# Designing a minibinder against deoxyguanosine kinase

The target was deoxyguanosine kinase from Elapinae.

Target sequence: MVYREPSRWSYTFQTYSCLSRLKVQLAAQSPRSPEAVLVFERSVYSDRYIFAKNLFEIGHMTEIEWIIYQDWHTFLLQTFGDRLALHGFLYLRAPPEVCFERLRCRSRPEEKEVQLSYLEQLHVQHENWLAKKTTVIHSGALRDVPVLILDVTKDFENDPNEQSKLVGQVKTFMKTLCSDSLPSISTTVCN

Starting binder: GRRRLRRIAIEQIPEDGADDDGASARRRVARLRPSDSEEERERALLERLRRAAYDPGPTVSPRPQ

This is the structural model for those sequences.
């Protein structure tokens, strides 16, 4: 049904997908391991600012559906507040062509109809939101969440040196997010 | 004390799929615990990066044919 009539079902799927992710994020906050770092694949923020936004812009959501989606999304984020807050993003950046080849190599049947042009659209949305910071977002708090851009253009699946490099970058990033460093006193080195 | 950072999201292309399967939901969250060794945390991070880059959840793109 969804694959035959995307304009009919895009709002329904995006709403359901975001609700499902919200439930996962809330359920993952276990008191059993309160000091654990949780790493999520995707976020309720990318659900709105990448995927739903893209579907609206390419005509698969009506203006009314998009207005309702945004209002609903903003309400849920405000209602749950800090329980949904993220402390950092890892943006795995690669050219759409590389992403397309990786998609085809995993050979899922439902993904055979995905076109490079769709991945190009998603790439633009990621760049605008996470790199250029030009996407209009609902709050300044989200704009202040740090982003680490990891360049994964080079294959690393079977490359231990590249794997170590990427993991090292993430570990360094996580340490900067867990630090409560005071602002350093800036000295002018040139004088 | 300030609370430590606890929640990080990996953003990648393509879109991950929305799955109802509880096993799939658990696949989308990794826990890096203080009791884990450094090697265990590195392995878990690498696994998340590999999945995000090469095998994210099923793509749900309802594009028309």
């Amino acid at each position: 049904m969804v694959y035959r009539e995307p304009s009919r079902w895009s709002y329904t799927f995006q709403t359901y997908s975001c609700l499902s992710r919200l439930k996962v994020q809330l359920a993952a906050q276990s008191p059993r391991s309160p000091e654990a770092v949780l790493v999520f694949e995707r976020s309720v923020y990318s659900d709105r600012y990448i995927f739903a936004k893209n579907l609206f812009e390419i005509g698969h959501m009506t203006e009314i559906e998009w207005i309702i989606y945004q209002d609903w999304h903003t309400f849920l984020l405000q209602t749950f507040g800090d329980r949904l807050a993220l402390h950092g993003f890892l943006y795995l950046r690669a050219p759409p062509e590389v992403c397309f080849e990786r998609l085809r190599c995993r050979s899922r049947p439902e993904e055979k109809e995905v076109q490079l042009s769709y991945l190009e659209q998603l790439h633009v949305q990621h760049e605008n939101w996470l790199a250029k910071k030009t996407t209009v977002i609902h709050s300044g708090a989200l704009r202040d969440v740090p982003v680490l851009i990891l360049d994964v253009t080079k294959d690393f699946e079977n490359d231990p040196n590249e794997q170590s490099k990427l993991v090292g970058q993430v570990k360094t990033f996580m340490k900067t997010l867990c630090s409560d460093s005071l602002p350093s006193i800036s000295t002018t080195v040139c004088n | 004390g300030r609370r430590r950072l606890r929640r990080i999201a990996i953003e990648q292309i393509p879109e991950d799929g929305a799955d109802d399967d509880g096993a799939s939901a658990r696949r989308r969250v990794a826990r890096l615990r203080p009791s884990d060794s450094e090697e265990e945390r590195e392995r878990a991070l690498l696994e998340r990066l590999r999945r995000a880059a090469y095998d994210p959840g099923p793509t749900v793109s309802p594009r028309p044919q």

All structures and outcomes here were computed, and none was confirmed by experiment.

## Round 1

After R to V at position 2, R to K at 4 and S to G at 61, the binder was predicted to hold on about as tightly as the starting design, which remained the reference. Loop positions 2 and 4 hardly met the target either way. Glycine at 61 gave up most of the packing against target Y118, apparently at little cost.

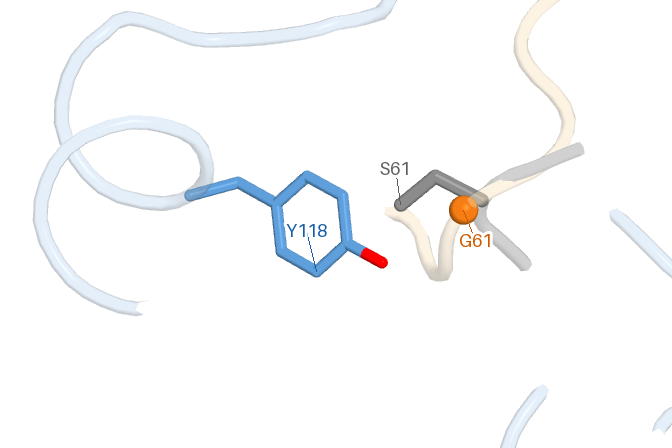
S to G at position 61 beside target Y118, with the old side chain gray, the new one orange and target residues blue. Here and below, any dashes link polar atoms that lie close in one sampled model; the text follows the consensus of the predictions, so the two can differ.

## Round 2

The variant with Q to L at position 12 and E to Q at 15 was a predicted equal of the reference. Leucine lost a hydrogen bond to target E41 but kept the backbone bonds to R42 and H126. Loop residue 15 traded target F51 for L103. Neither old side chain seemed essential.

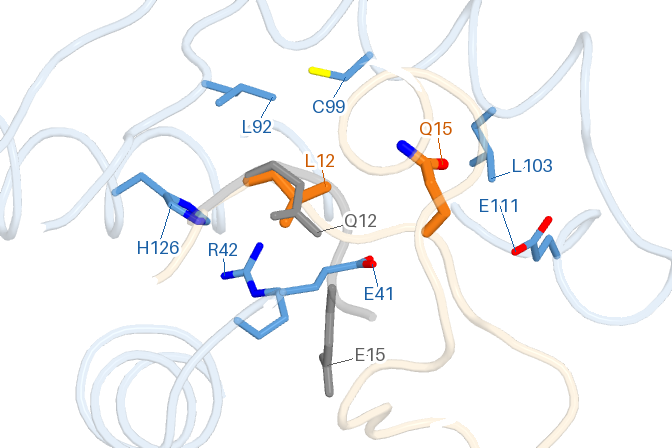
Q to L at position 12 and E to Q at 15, near target E41, R42, L103 and H126.

## Round 3

With V to T at position 29, R to A at 51 and P to L at 56, the modelled binder was seemingly stronger, and it became the reference. Threonine still lay against target F40 but left A28. Alanine, in the second helix, gave up a salt bridge to target E41, and leucine lost proline's contacts with R106 and R108. These losses did not explain the gain.

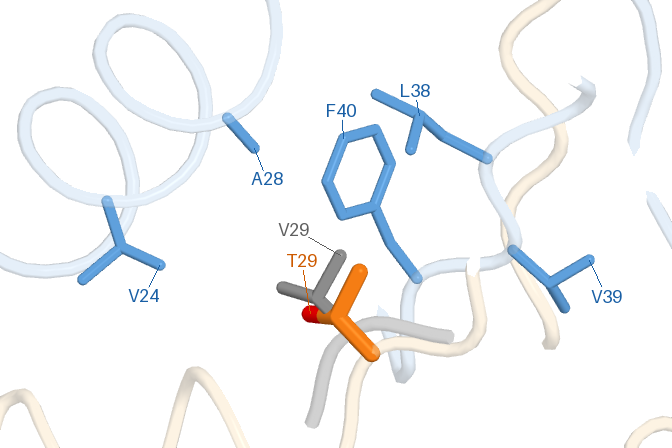
V to T at position 29, near target A28 and F40.

## Round 4

Changing L to K at position 32, L to N at 46 and A to F at 51 was expected to leave the binder far less able to bind. No reliable complex emerged. Binder L32, in the second strand, had rested on target V37, V39 and M174, and L46 on Q163 and V167. Putting polar groups on these largely greasy surfaces may have hurt, as may the added bulk at 51.

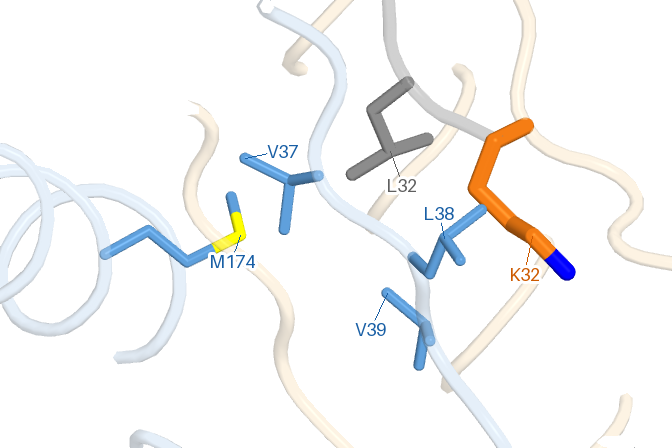
L to K at position 32, laid onto the earlier pose, near target V37, V39 and M174.

## Round 5

A to R at position 9 with E to R at 42 appeared to compromise predicted binding. In the first strand, binder A9 had formed backbone bonds with target G88 and L90. The pose shifted and those bonds vanished, with arginine reaching E41 instead. The charge reversal at helix position 42 also removed a salt bridge to target K171, so either change could have been responsible.

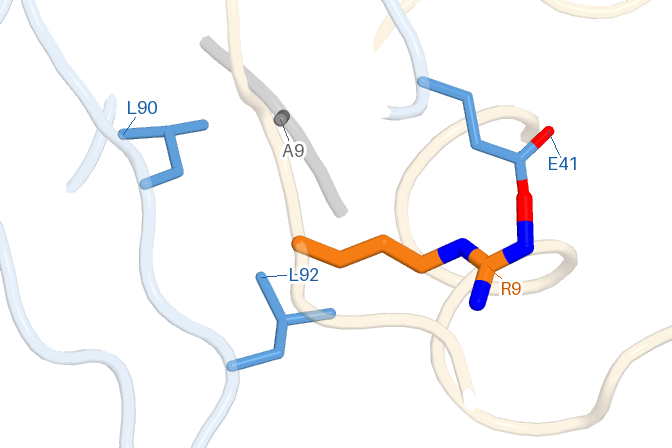
A to R at position 9, with the old binder laid onto the new pose, near target E41, L90 and L92.

## Round 6

Of the reference and a variant with R to Y at position 6, L to Y at 49 and Q to T at 65, the better predicted binder was the reference, by far. Position 6 kept its backbone pairing, and 65 stayed free. At helix position 49, tyrosine left target L92 and met L166, V167 and V170, and the pose moved. The ring may have fitted this hydrophobic patch poorly.

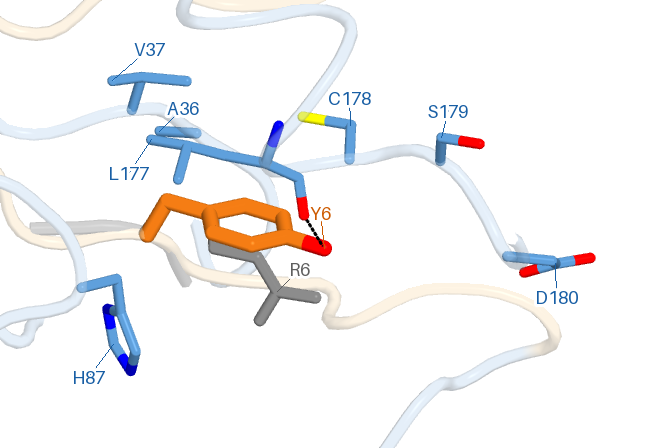
R to Y at position 6, near target V37, H87, L177 and C178.

## Round 7

After A to V at position 25, L to Y at 32 and L to I at 46, the binder was predicted to grip more loosely than the reference. Valine added contact with target R21, and isoleucine kept leucine's partners. Tyrosine preserved the strand pairing but lost target M174, a plausible source of the decline.

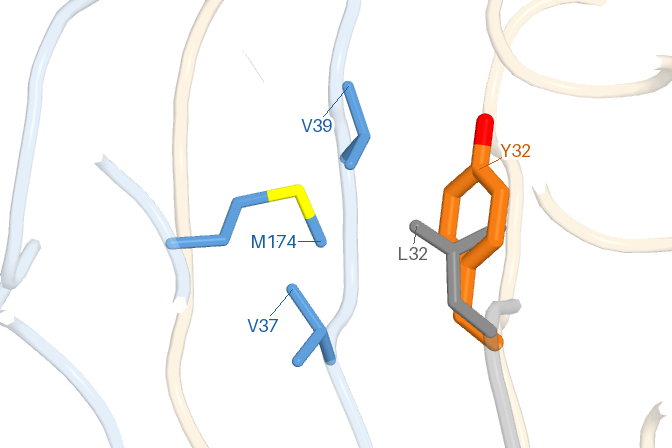
L to Y at position 32, near target V37, V39 and M174.

## Round 8

The variant with R to D at position 3 and E to K at 15 was computed to bind as well as the reference. Aspartate let go of target E35. Lysine lost F51 and a hydrogen bond to Y118, and sat near the like-charged R106. Both loop positions thus seemed to tolerate charge reversal.

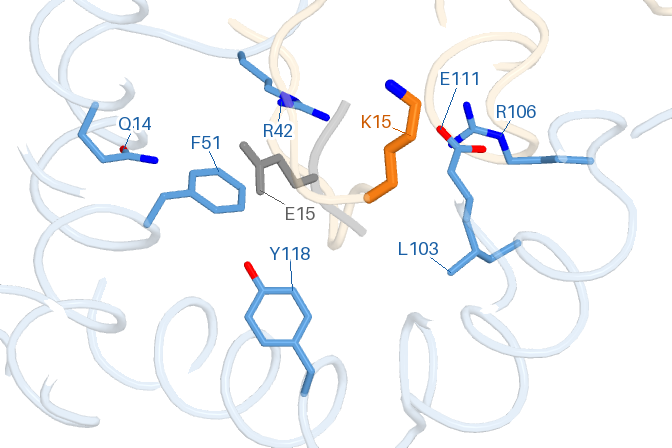
E to K at position 15, near target F51, R106 and Y118.

## Round 9

With Q to K at position 12, L to H at 49 and A to Q at 53, the modelled binder was seemingly far weaker and found no dependable pose. Binder L49 had nestled against target L92, L150 and F156, with A53 also on F156. Polar replacements probably suited this oily surface badly, though the lysine could have contributed.

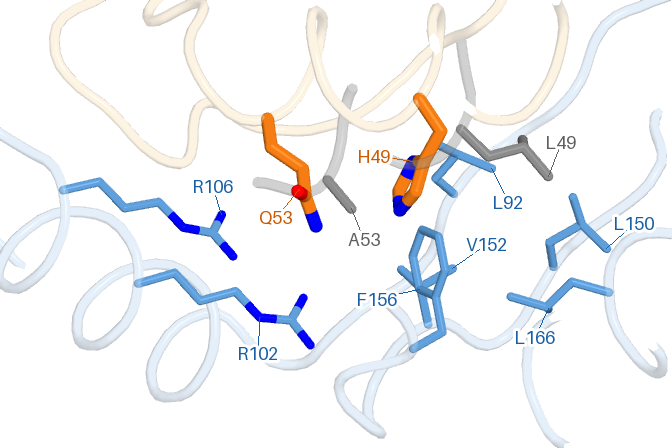
L to H at position 49 and A to Q at 53, near target L92, L150 and F156.

## Round 10

Changing E to Q at position 15 and R to Y at 50 was expected to leave the binder just as able to bind. Glutamine again settled on target L103. Tyrosine lay against target E157, replacing arginine's backbone-directed bond there and its contact with F156. Binder L46 picked up F156, perhaps compensating.

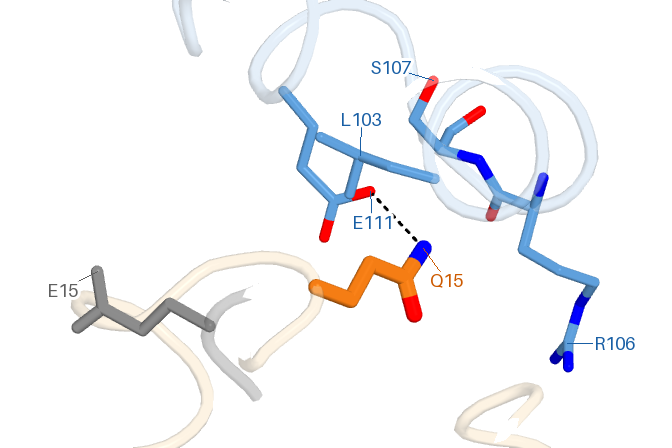
E to Q at position 15, with the old binder laid onto the new pose, near target L103, R106 and E111.

## Round 11

R to A at position 6, D to R at 19 and A to P at 25 appeared neutral for predicted binding. Alanine lost target A36, H87 and L177 but kept its backbone pairing with L38, suggesting that the long side chain was dispensable. Arginine at 19 found target F13, while proline left V24.

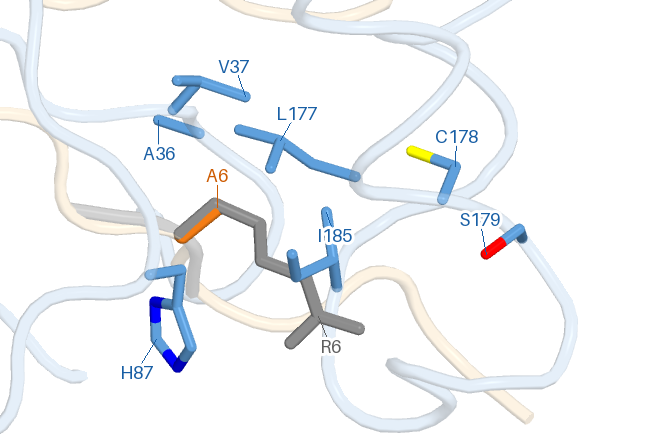
R to A at position 6, near target V37, H87 and L177.

## Round 12

Between the reference and a variant with R to F at position 2, E to R at 15 and L to R at 32, the prediction strongly favored the reference. Position 2 stayed free, and arginine at 15 formed a salt bridge with target E111, near the like-charged R108. Arginine at 32 abandoned target V37, V39 and M174, and the pose shifted. Since position 15 had accepted lysine, the charge at 32 was the likelier cause.

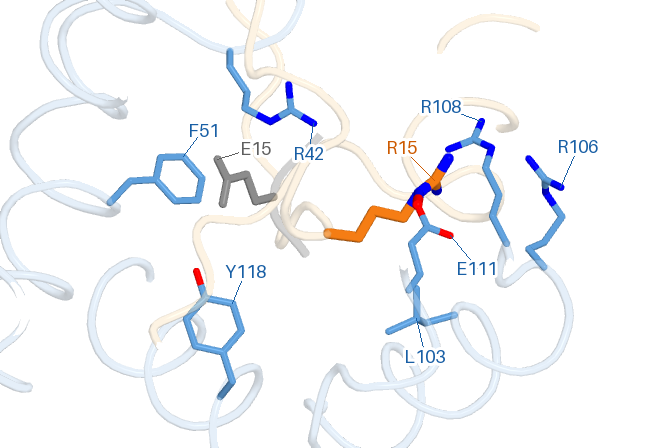
E to R at position 15, near target L103, R108 and E111.

## Round 13

After D to E at position 16 and Y to Q at 54, the binder was predicted to hold on more loosely. Loop residue 16 moved from target E41 to Y118. Binder Y54, in the second helix, had both packed against and hydrogen-bonded to target R102, D155, F156 and E157. Glutamine reached only R106, so losing the ring probably mattered.

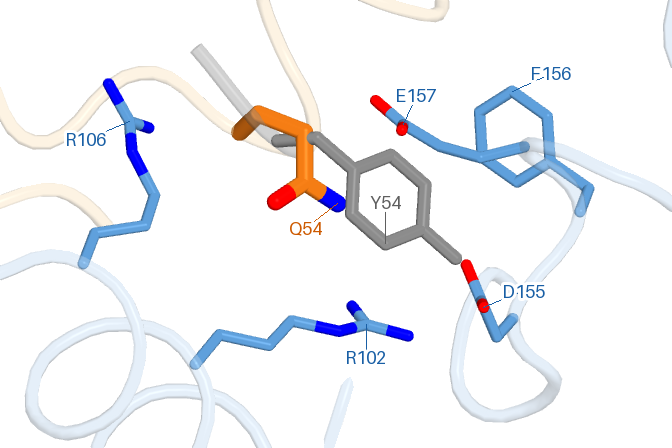
Y to Q at position 54, near target R102, R106, D155, F156 and E157.

## Round 14

The variant with L to A at position 56 and Q to H at 65 matched the reference in predicted binding. Loop residue 56 only grazed the target in either form, and the terminal residue made no lasting contact, so there was little to lose.

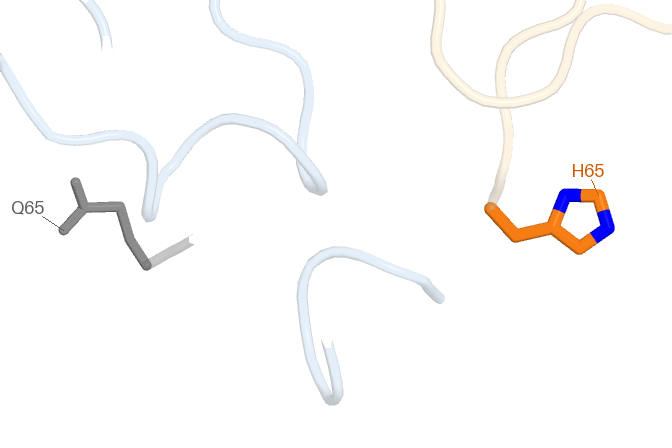
Q to H at position 65, with the old binder laid onto the new pose and no target residue close enough to draw.

## Round 15

With A to W at position 9 and A to H at 51, the modelled binder was seemingly weaker. Tryptophan kept the backbone pairing and spread onto target Q25, F40 and L86, among others, while histidine bonded to E41. However, binder R7 lost contacts with target D82, L86 and H87, suggesting that the large ring crowded its neighbor.

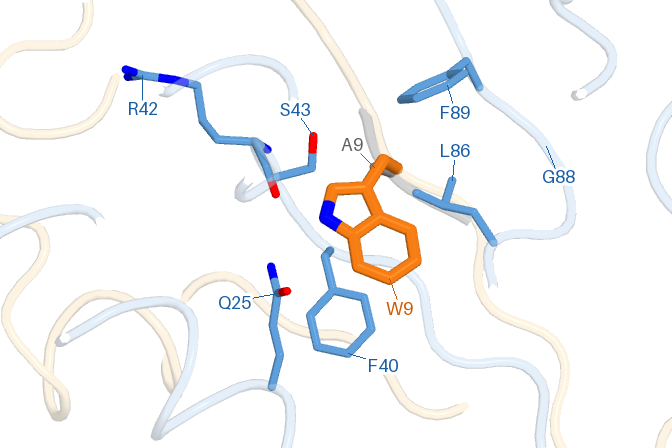
A to W at position 9, near target Q25, F40, L86 and F89.

## Round 16

Changing L to E at position 5 and D to N at 19 was expected to leave the binder better able to bind, and this variant became the reference. Just before the first strand, glutamate kept contact with target P34 and L38 and added a hydrogen bond to the S30 backbone. Loop residue 19, previously free, now bonded to target R21 and D47 and lay against F51. A neutral amide may have suited D47 better than another acid, though neither change was tried alone.

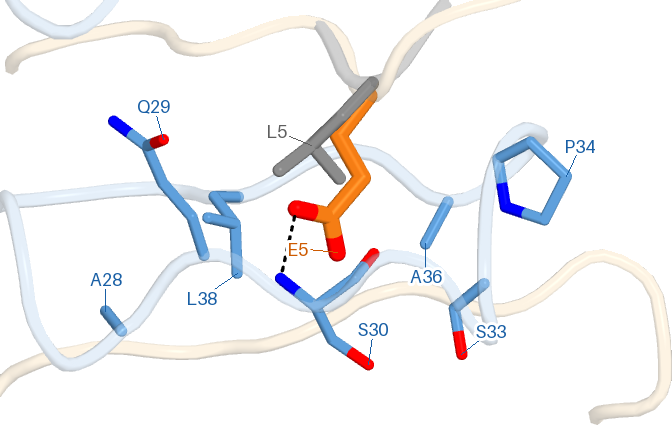
L to E at position 5, near target S30, P34 and L38.

## Round 17

R to F at position 7 with R to H at 48 appeared to weaken predicted binding. Phenylalanine kept most of the packing in the first strand but could not replace arginine's hydrogen bonds to the backbone of target D82 and A85. That loss was the likelier cause, since helix position 48 only brushed the target.

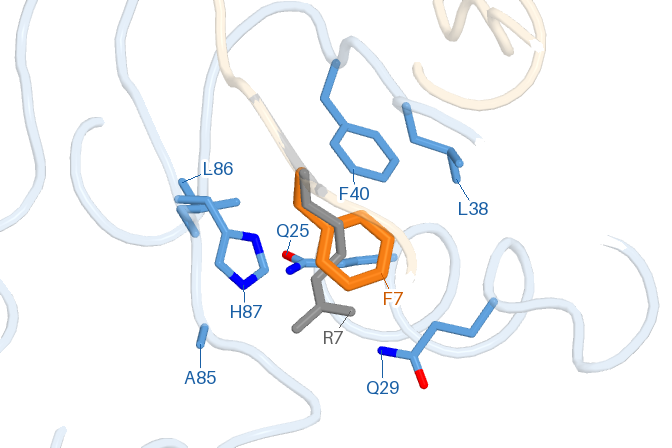
R to F at position 7, near target F40, A85, L86 and H87.

## Round 18

Of the reference and a variant with I to V at position 10 and G to N at 22, the better predicted binder was the reference. The shorter valine kept the strand pairing but no longer reached target V39. Binder N19 also lost target R21, D47 and F51, perhaps because replacing the flexible glycine reshaped its loop.

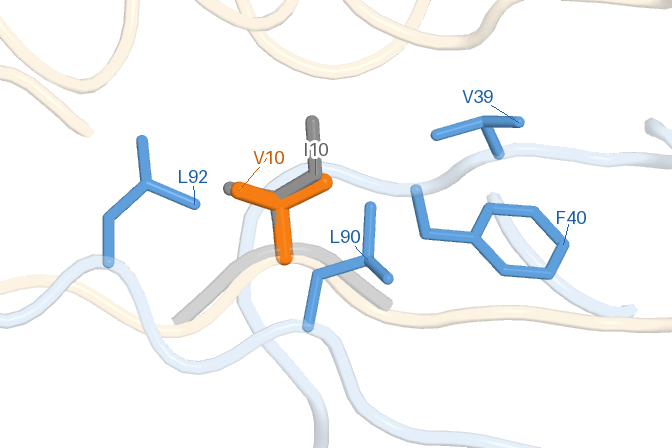
I to V at position 10, near target V39, L90 and L92.

## What this target wants

The best design carried the changes from rounds 3 and 16 and was predicted to bind better than the start, with a confidently modelled interface.

Final binder: GRRRERRIAIEQIPEDGANDDGASARRRTARLRPSDSEEERERALLERLRAAAYDLGPTVSPRPQ

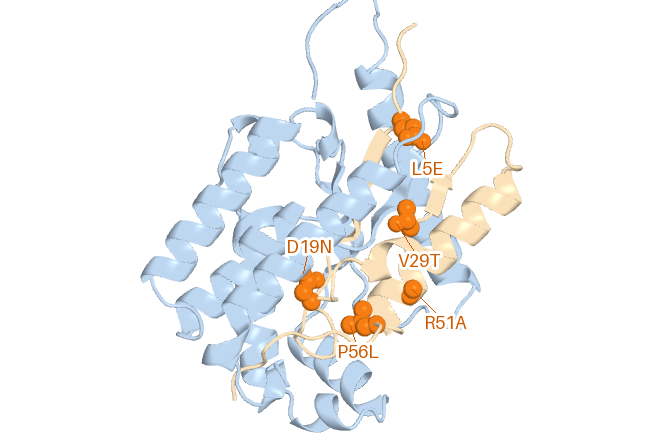
The final complex, with the target pale blue, the binder pale orange and side chains that differ from the start as orange spheres.

The predictions favored a binder whose first strand, positions 6 to 11, paired with the target's backbone along L38 to R42 and G88 to L92. That strand did best with a hydrogen-bonding arginine at 7, a small residue at 9 and isoleucine at 10. Leucine was preferred at 32, against target V39 and M174, and at 49, against F156. Binder Y54 supplied both a ring and hydrogen bonds, and E42 offered an acid to target K171. The paired polar changes, E5 and N19, were favored, as was the combination of T29, A51 and L56.

The predictions argued against bulk at 9 or 51, charged, polar or aromatic replacements at 32 and 49, and losing the ring at 54. The binder's chain ends and position 15 seemed tolerant. Because every round combined changes, these preferences for individual positions remain inferences.